# Designing a nanobody against a YokE-like PH domain

The target is a YokE-like PH domain-containing protein from Nitriliruptor sp.

Target sequence: MLRRTSHHLAAEEVLLGTAVGLEIDGRRRQVLLLTDQRVLRVGLRNDVPDELPVAGSRAAFAEVGGILTVSNAAGRLELRGVEPAAAGRVELLLGWHRSRLRSRATEDLRHVRIVPA

Starting nanobody, numbered sequentially along the chain: QVQLVESGGGLVQAGGSLRLACIASGRTDSIILMAWFRQAPGKEREFVAAIIWSTGSTYYGESVKGRFTISRDNAKNTVYLQMNRLKPEDTAVYFCAAPLDDTDDPDYGEGGFFWGQGTQVTVSS

This is the structural model for those sequences.
């Protein structure tokens, strides 16, 4: 089945949370998917979703406009009109996951924890 | 408007299987993804599985990965959740949910999803 084979790496990927909002610069509805590996922004016609790795990313929420931003040194994903509860869940889950990765990286002495400026 | 109707719930012995269906009707051309959530008594609603409409990519919650499979009918308006090796911990009301790309939409339910009414799954030991 195409759907299962098209995400071989994603077969081990765990979805942790979601948030629904709108494009910052448009009217199209978008869904942010937070997994244990990455943050994706998916829309009706996005054949290739925009994404950021969870490693090195942080979330912020501005109540004015309902703006949820996930960012790192390489870029950012933004949604507007996001419900505070959904944004808070994303902030909490992303923070918790980063803390867990930091702990594992310390044990493994990996360089992946160091985020470029 | 979209209507989401779940079916296939019931009582099953631990180790057994069930197949849930979610039939979408109405303005289905605006579906971004279809998801299953579940909620057990006294617990928060938990993500189970999702399938992205445009790509067919699938995602699973940690507690069901490897046991549950989400799929989409070739007719495009029905998604299924195949639940294998069921455990008592899988007992919950299962909800189908979808975010829609509809800029003129009325009020959505919690989290910006349009929600079905739910179907009960009970796994006995």
């Amino acid at each position: 089945m195409l759907r299962r084979t098209s995400h071989h790496l994603a077969a081990e990927e765990v979805l942790l949370g979601t948030a629904v909002g709108l494009e910052i610069d448009g009217r199209r509805r978008q869904v942010l998917l937070l997994t244990d590996q990455r943050v994706l922004r998916v829309g009706l016609r996005n054949d290739v979703p925009d994404e950021l790795p969870v490693a090195g990313s942080r979330a912020a929420f501005a109540e004015v406009g309902g703006i949820l931003t996930v960012s790192n040194a390489a870029g950012r994903l933004e949604l507007r009109g996001v419900e505070p509860a959904a944004a808070g869940r994303v902030e909490l889950l992303l923070g918790w996951h980063r803390s867990r990765l930091r702990s594992r990286a310390t044990e493994d002495l990996r360089h992946v924890r160091i985020v470029p400026a | 408007q979209v209507q989401l109707v779940e079916s296939g719930g019931g009582l099953v012995q631990a180790g057994g299987s069930l197949r849930l269906a979610c039939i979408a009707s109405g303005r289905t051309d605006s579906i971004i993804l279809m998801a299953w959530f579940r909620q057990a008594p006294g617990k928060e609603r938990e993500f189970v599985a999702a399938i992205i409409w445009s790509t067919g990519s699938t995602y699973y919650g940690e507690s069901v990965k490897g046991r549950f499979t989400i799929s989409r009918d070739n007719a495009k308006n029905t998604v299924y959740l195949q639940m294998n090796r069921l455990k008592p911990e899988d007992t919950a009301v299962y909800f189908c949910a979808a975010p829609l790309d509809d800029t003129d939409d009325p009020d959505y339910g919690e989290g910006g999803f349009f929600w079905g009414q739910g179907t009960q799954v009970t796994v006995s030991s």

All structures and binding outcomes here are computed, not measured.

## Ile32Leu

The binder's Ile32, in CDR1, rests against target Arg29, Val31, Val42, Gly43 and Leu44. What is the verdict on Ile32Leu?

Prediction: Very detrimental. The mutant has no reliable bound arrangement, and the starting design stays. Leucine is just as hydrophobic but branches farther from the backbone, so shape probably matters here.

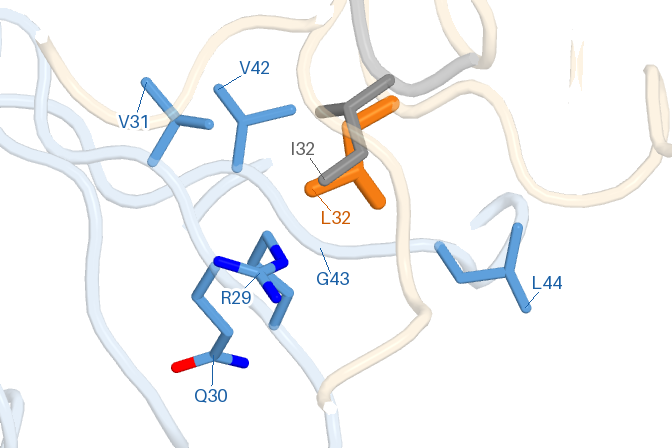
Ile32Leu near target Arg29, Val31, Val42 and Leu44, with the old side chain gray, the new one orange and target residues blue. Dashes in these pictures mark polar contacts in a single prediction; the text follows the consensus of the predictions, so the two can differ.

## Gly56Pro

Gly56, in the binder's CDR2, makes no lasting target contact. Say we engineer in Gly56Pro: gain, loss or no real change?

Prediction: No real change, so the swap is dropped. Proline also stays clear of the target, and the loop seems to tolerate its rigidity.

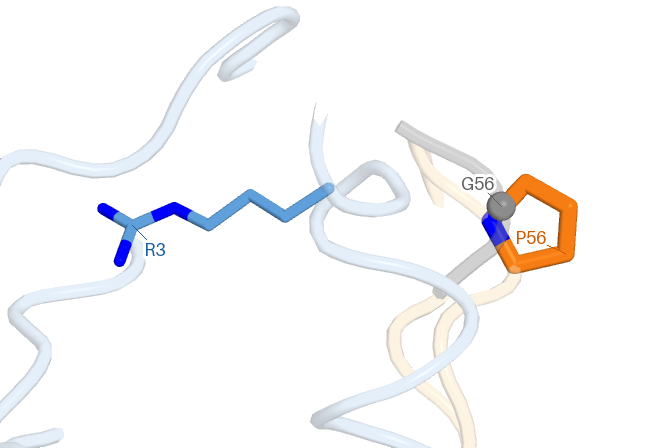
Gly56Pro, shown with target Arg3.

## Asp101Leu

The binder's Asp101, in CDR3, lies against target Arg28 and Leu44, forming a salt bridge with Arg28 and a hydrogen bond to the Arg29 backbone. Is Asp101Leu harmful or helpful?

Prediction: Very harmful, apparently, and it is discarded. No dependable complex emerges, plausibly because leucine cannot pair with arginine's positive charge.

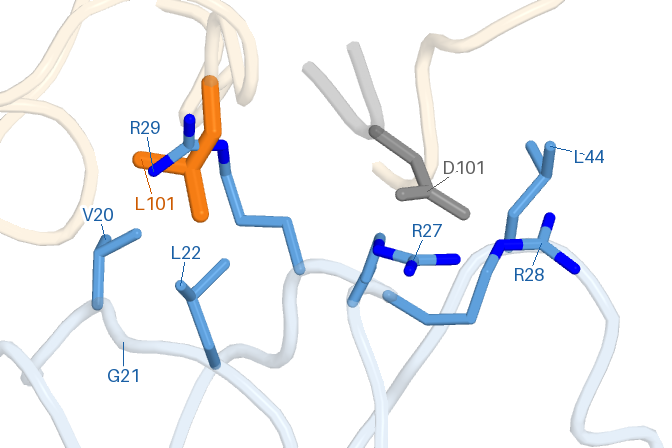
Asp101Leu laid onto the earlier design's pose, with target Arg28, Arg29 and Leu44.

## Glu110Asn

Glu110, in the binder's CDR3, has no consistent partner on the target. Does binding go down after Glu110Asn?

Prediction: Yes, it goes down, so glutamate stays. Asparagine only grazes target Ala117, and binder Tyr59 loses touch with target Leu15. These contacts do not clearly explain the decline.

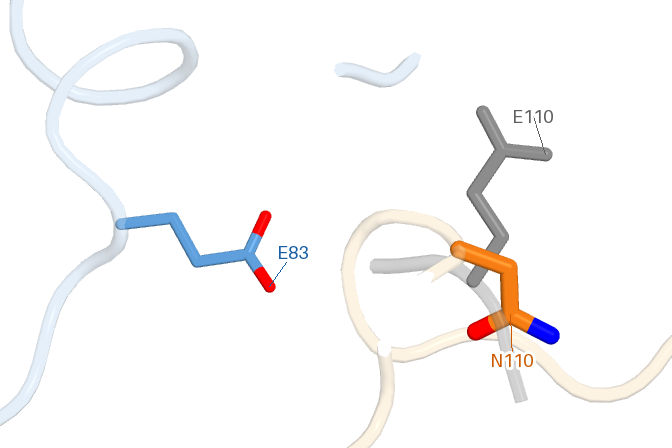
Glu110Asn, shown with target Glu83.

## Tyr59Phe

The binder's Tyr59, in CDR2, sits against target Glu13, Leu15, Leu33, Thr35 and Leu40. True or false: Tyr59Phe strengthens binding.

Prediction: True, and this mutant becomes the best design so far. The ring keeps its neighbors except Leu15, while binder Tyr60 gains a backbone-to-backbone hydrogen bond with target Glu13. This largely nonpolar patch may prefer a ring without a hydroxyl, which is costly to bury unpaired.

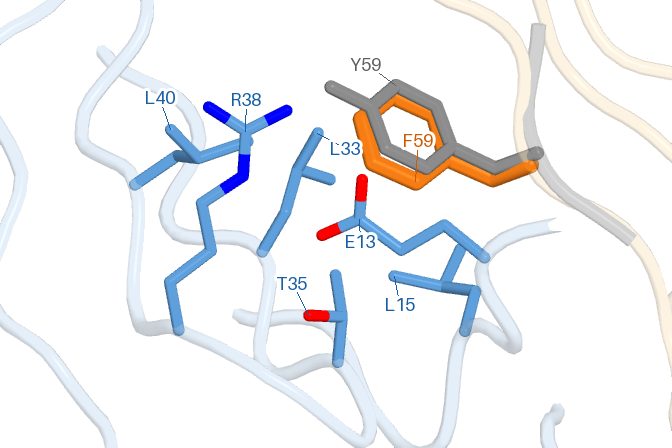
Tyr59Phe among target Glu13, Leu15, Leu33, Thr35 and Leu40.

## Tyr108Asp and Phe113His

In the CDR3 of the best design so far, Tyr108 leans on and hydrogen-bonds to target Arg29, while Phe113 touches target Pro116. What is the verdict on Tyr108Asp with Phe113His?

Prediction: Very detrimental, and neither is kept. The mutant finds no convincing placement on the target. Trading large aromatic rings for smaller, more polar groups may cost packing, but the blame cannot be assigned to either swap alone.

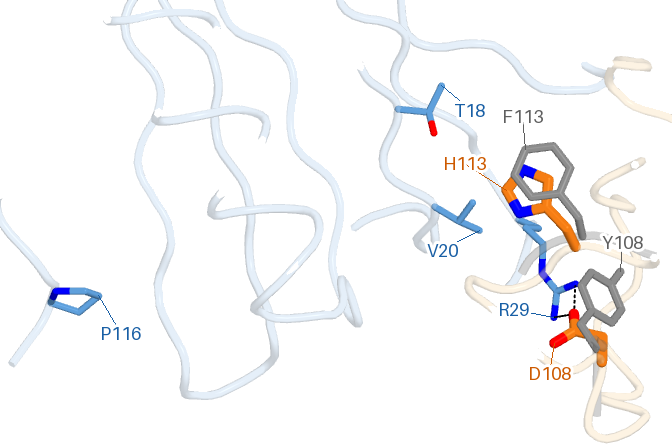
Tyr108Asp and Phe113His, with target Thr18, Val20, Arg29 and Pro116.

## Ser54Lys

The binder's Ser54, in CDR2, touches target Asn46. Suppose we introduce Ser54Lys: does binding gain, lose or hold?

Prediction: It gains, and Lys54 joins Phe59 in the best design so far. Lysine lies along target Leu44, hydrogen-bonds to its backbone and forms a salt bridge with target Asp47. Its reach and positive charge likely suit this loop, outweighing some contacts lost elsewhere.

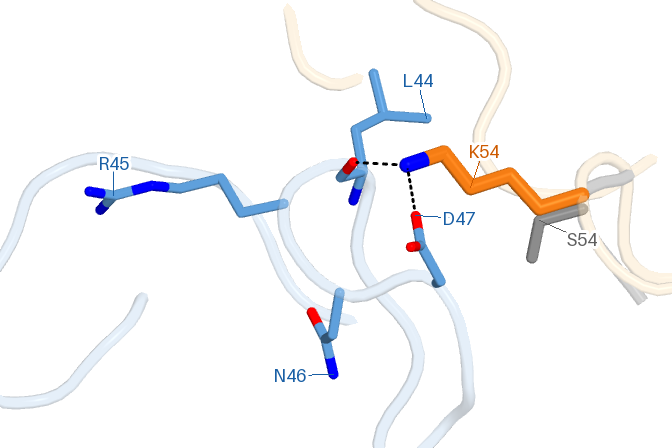
Ser54Lys beside target Leu44, Arg45, Asn46 and Asp47.

## Lys54Trp

The binder's Lys54 now engages target Leu44 and Asp47. Would Lys54Trp help or harm?

Prediction: It appears to harm, so lysine remains. Tryptophan settles against target Arg45 and Asn46, giving up the salt bridge and hydrogen bond. Bulk seems a poor substitute for those polar links.

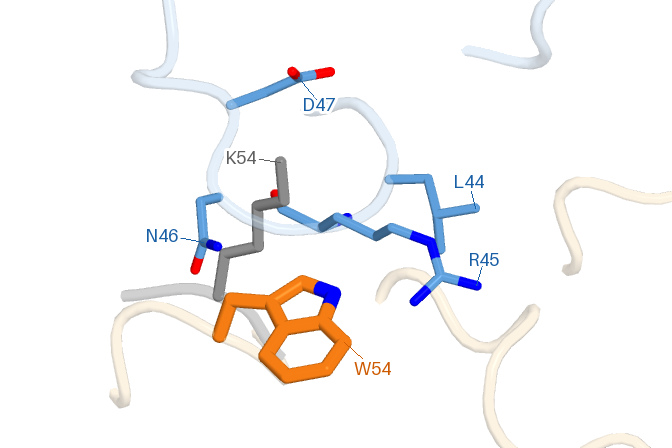
Lys54Trp beside target Leu44, Arg45, Asn46 and Asp47.

## Pro99Val and Phe113Trp

In the binder's CDR3, Pro99 contacts target Val31, and Phe113 now just brushes target Thr18 and Val20. Does binding fall after Pro99Val with Phe113Trp?

Prediction: No, it rises instead, and both swaps enter the best design so far. Val99 reaches target Val20 as well as Val31, while Trp113 makes the same glancing contact as phenylalanine. Better hydrophobic coverage of these strand residues is a plausible reason, though neither swap is tested alone.

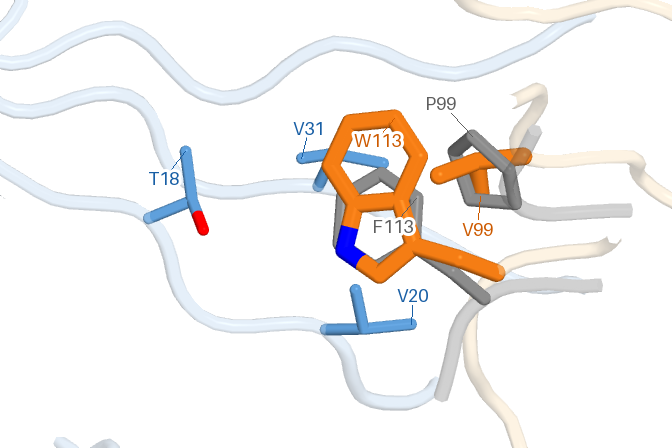
Pro99Val and Phe113Trp, with target Thr18, Val20 and Val31.

## Asp101Met

The binder's Asp101 still touches target Arg28 and Leu44, with its salt bridge to Arg28 and hydrogen bond to the Arg29 backbone. True or false: Asp101Met strengthens binding.

Prediction: False; binding gets much weaker, and aspartate stays. Methionine still meets Arg28 and Leu44, and its backbone bonds to that of Arg29, but the salt bridge is gone. Filling the space apparently cannot replace the charge.

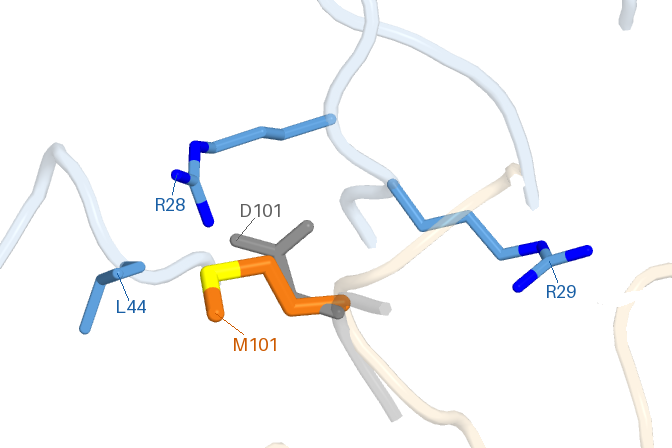
Asp101Met, with target Arg28, Arg29 and Leu44.

## Thr103Glu

Thr103, in the binder's CDR3, rests on target Arg28. How should we judge Thr103Glu?

Prediction: Neutral, so threonine is retained. Glutamate forms a salt bridge with Arg28, but that arginine already pairs with binder Asp101. Another acid may add too little to repay the cost of shedding water.

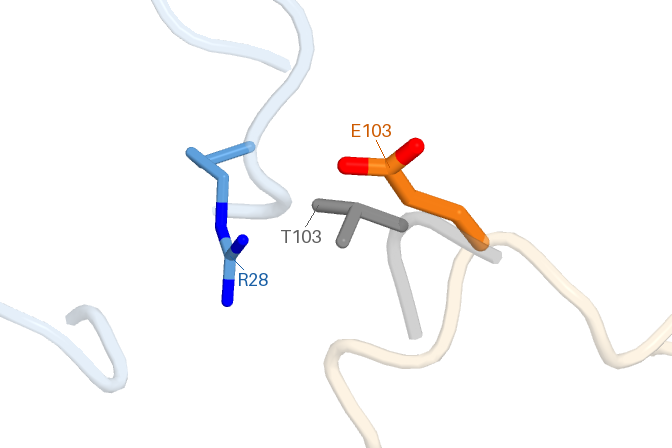
Thr103Glu beside target Arg28.

## Phe59Tyr and Glu110Gly

The binder's Phe59 contacts target Glu13, Leu33, Thr35 and Leu40, while its Glu110 has no stable contact. Say we make Phe59Tyr and Glu110Gly together: gain, loss or no real change?

Prediction: Loss, and both are set aside. Tyr59 regains target Leu15, but binder Tyr60 loses its backbone bond to target Glu13. Gly110 stays off the target. Either swap could be responsible, since earlier mutants favor both phenylalanine at 59 and glutamate at 110.

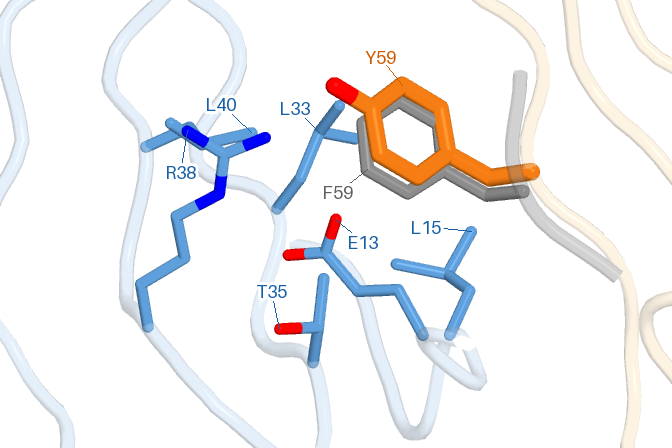
Phe59Tyr among target Glu13, Leu15, Leu33, Thr35 and Leu40.

## Ile32Asp

In the best design so far, Ile32 nestles against target Arg29, Val42, Gly43 and Leu44. Is Ile32Asp helpful or harmful?

Prediction: Very harmful, it seems, and isoleucine stays. No trustworthy binding arrangement is found. Despite the nearby arginine, aspartate would put a charge against mostly nonpolar residues. Together with the leucine mutant, this suggests that the site needs both hydrophobicity and the right shape.

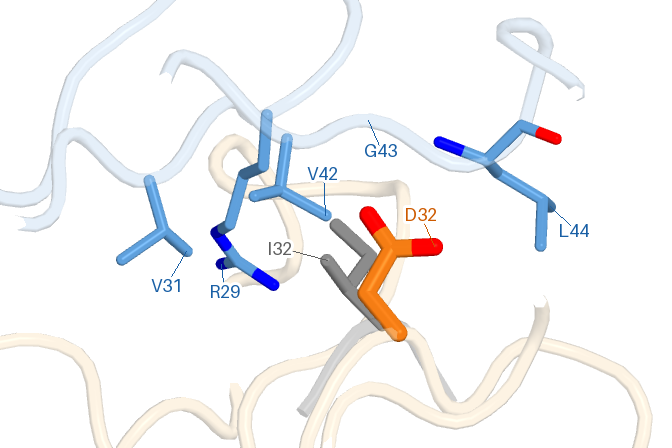
Ile32Asp laid onto the earlier design's pose, with target Arg29, Val31, Val42 and Leu44.

## Asp101Val

The binder's Asp101 pairs with target Arg28, touches Leu44 and bonds to the Arg29 backbone. Does binding drop with Asp101Val?

Prediction: Yes, it drops, though less than with leucine or methionine, and the swap is not kept. Valine preserves the packing and a backbone bond to Arg29, but not the salt bridge, which is the likely common cost of these swaps. The binder's framework picks up contacts with target Arg113, Ile114 and Pro116, which may soften the loss.

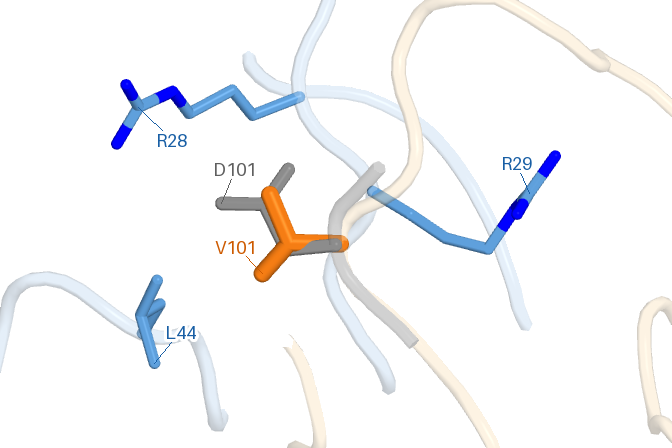
Asp101Val, with target Arg28, Arg29 and Leu44.

## Ser30Met and Gly111Tyr

The binder's Ser30, in CDR1, skims target Leu44, and its Gly111, in CDR3, skims target Val20. True or false: Ser30Met with Gly111Tyr strengthens binding.

Prediction: False; binding is essentially unchanged, and neither swap is adopted. Met30 rests on Leu44, and Tyr111 meets target Glu83, Pro116 and Ala117. Much of the added contact involves the target's C-terminal end, which may be too mobile to offer much.

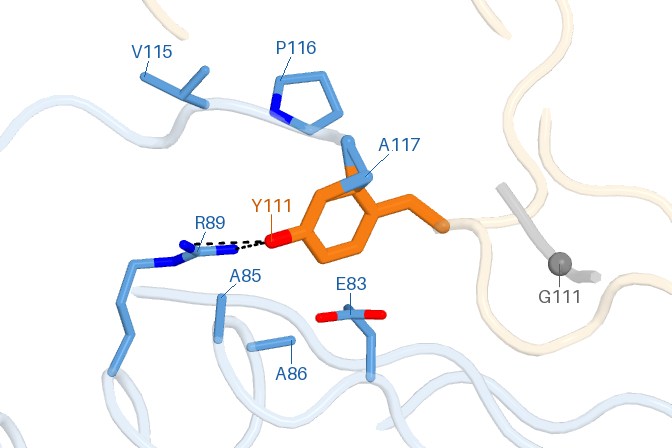
Gly111Tyr, with the old binder laid onto the new pose, near target Glu83, Pro116 and Ala117.

## The best design

The best design overall carries Ser54Lys, Tyr59Phe, Pro99Val and Phe113Trp. It is predicted to bind far better than the starting nanobody, with a confidently modelled interface.

Final sequence: QVQLVESGGGLVQAGGSLRLACIASGRTDSIILMAWFRQAPGKEREFVAAIIWKTGSTFYGESVKGRFTISRDNAKNTVYLQMNRLKPEDTAVYFCAAVLDDTDDPDYGEGGWFWGQGTQVTVSS

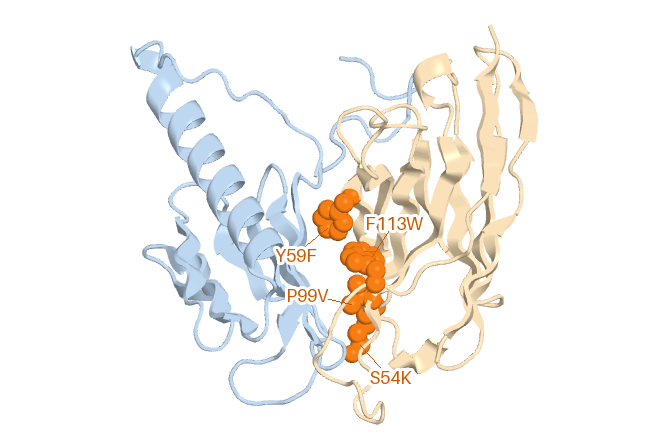
The whole final complex, with the target pale blue, the binder pale orange and side chains that differ from the start as orange spheres.

## What this target wants

The predictions favor well-fitted hydrophobic side chains over the target's strands and adjoining loops. Binder position 32 prefers isoleucine against target Arg29, Val42 and Leu44, and position 59 prefers phenylalanine against target Leu33, Thr35 and Leu40. Binder Val99 covers target Val20 and Val31, though its benefit is seen only together with Trp113.

At the target's charged loops, the predictions favor opposite charges: aspartate at binder position 101 for Arg28, and lysine at 54 for Asp47. Backbone hydrogen bonds also support the modelled interface, from binder Tyr60 to target Glu13 and Leu15, and from binder Leu100 to target Arg29, where binder Tyr108 also rests.

They disfavor leucine or aspartate at binder position 32, nonpolar side chains at 101, tryptophan in place of Lys54, asparagine at 110, and the combination of Asp108 and His113. Extra contact alone is not enough, since neither another acid at position 103 nor added bulk at 30 and 111 improves predicted binding.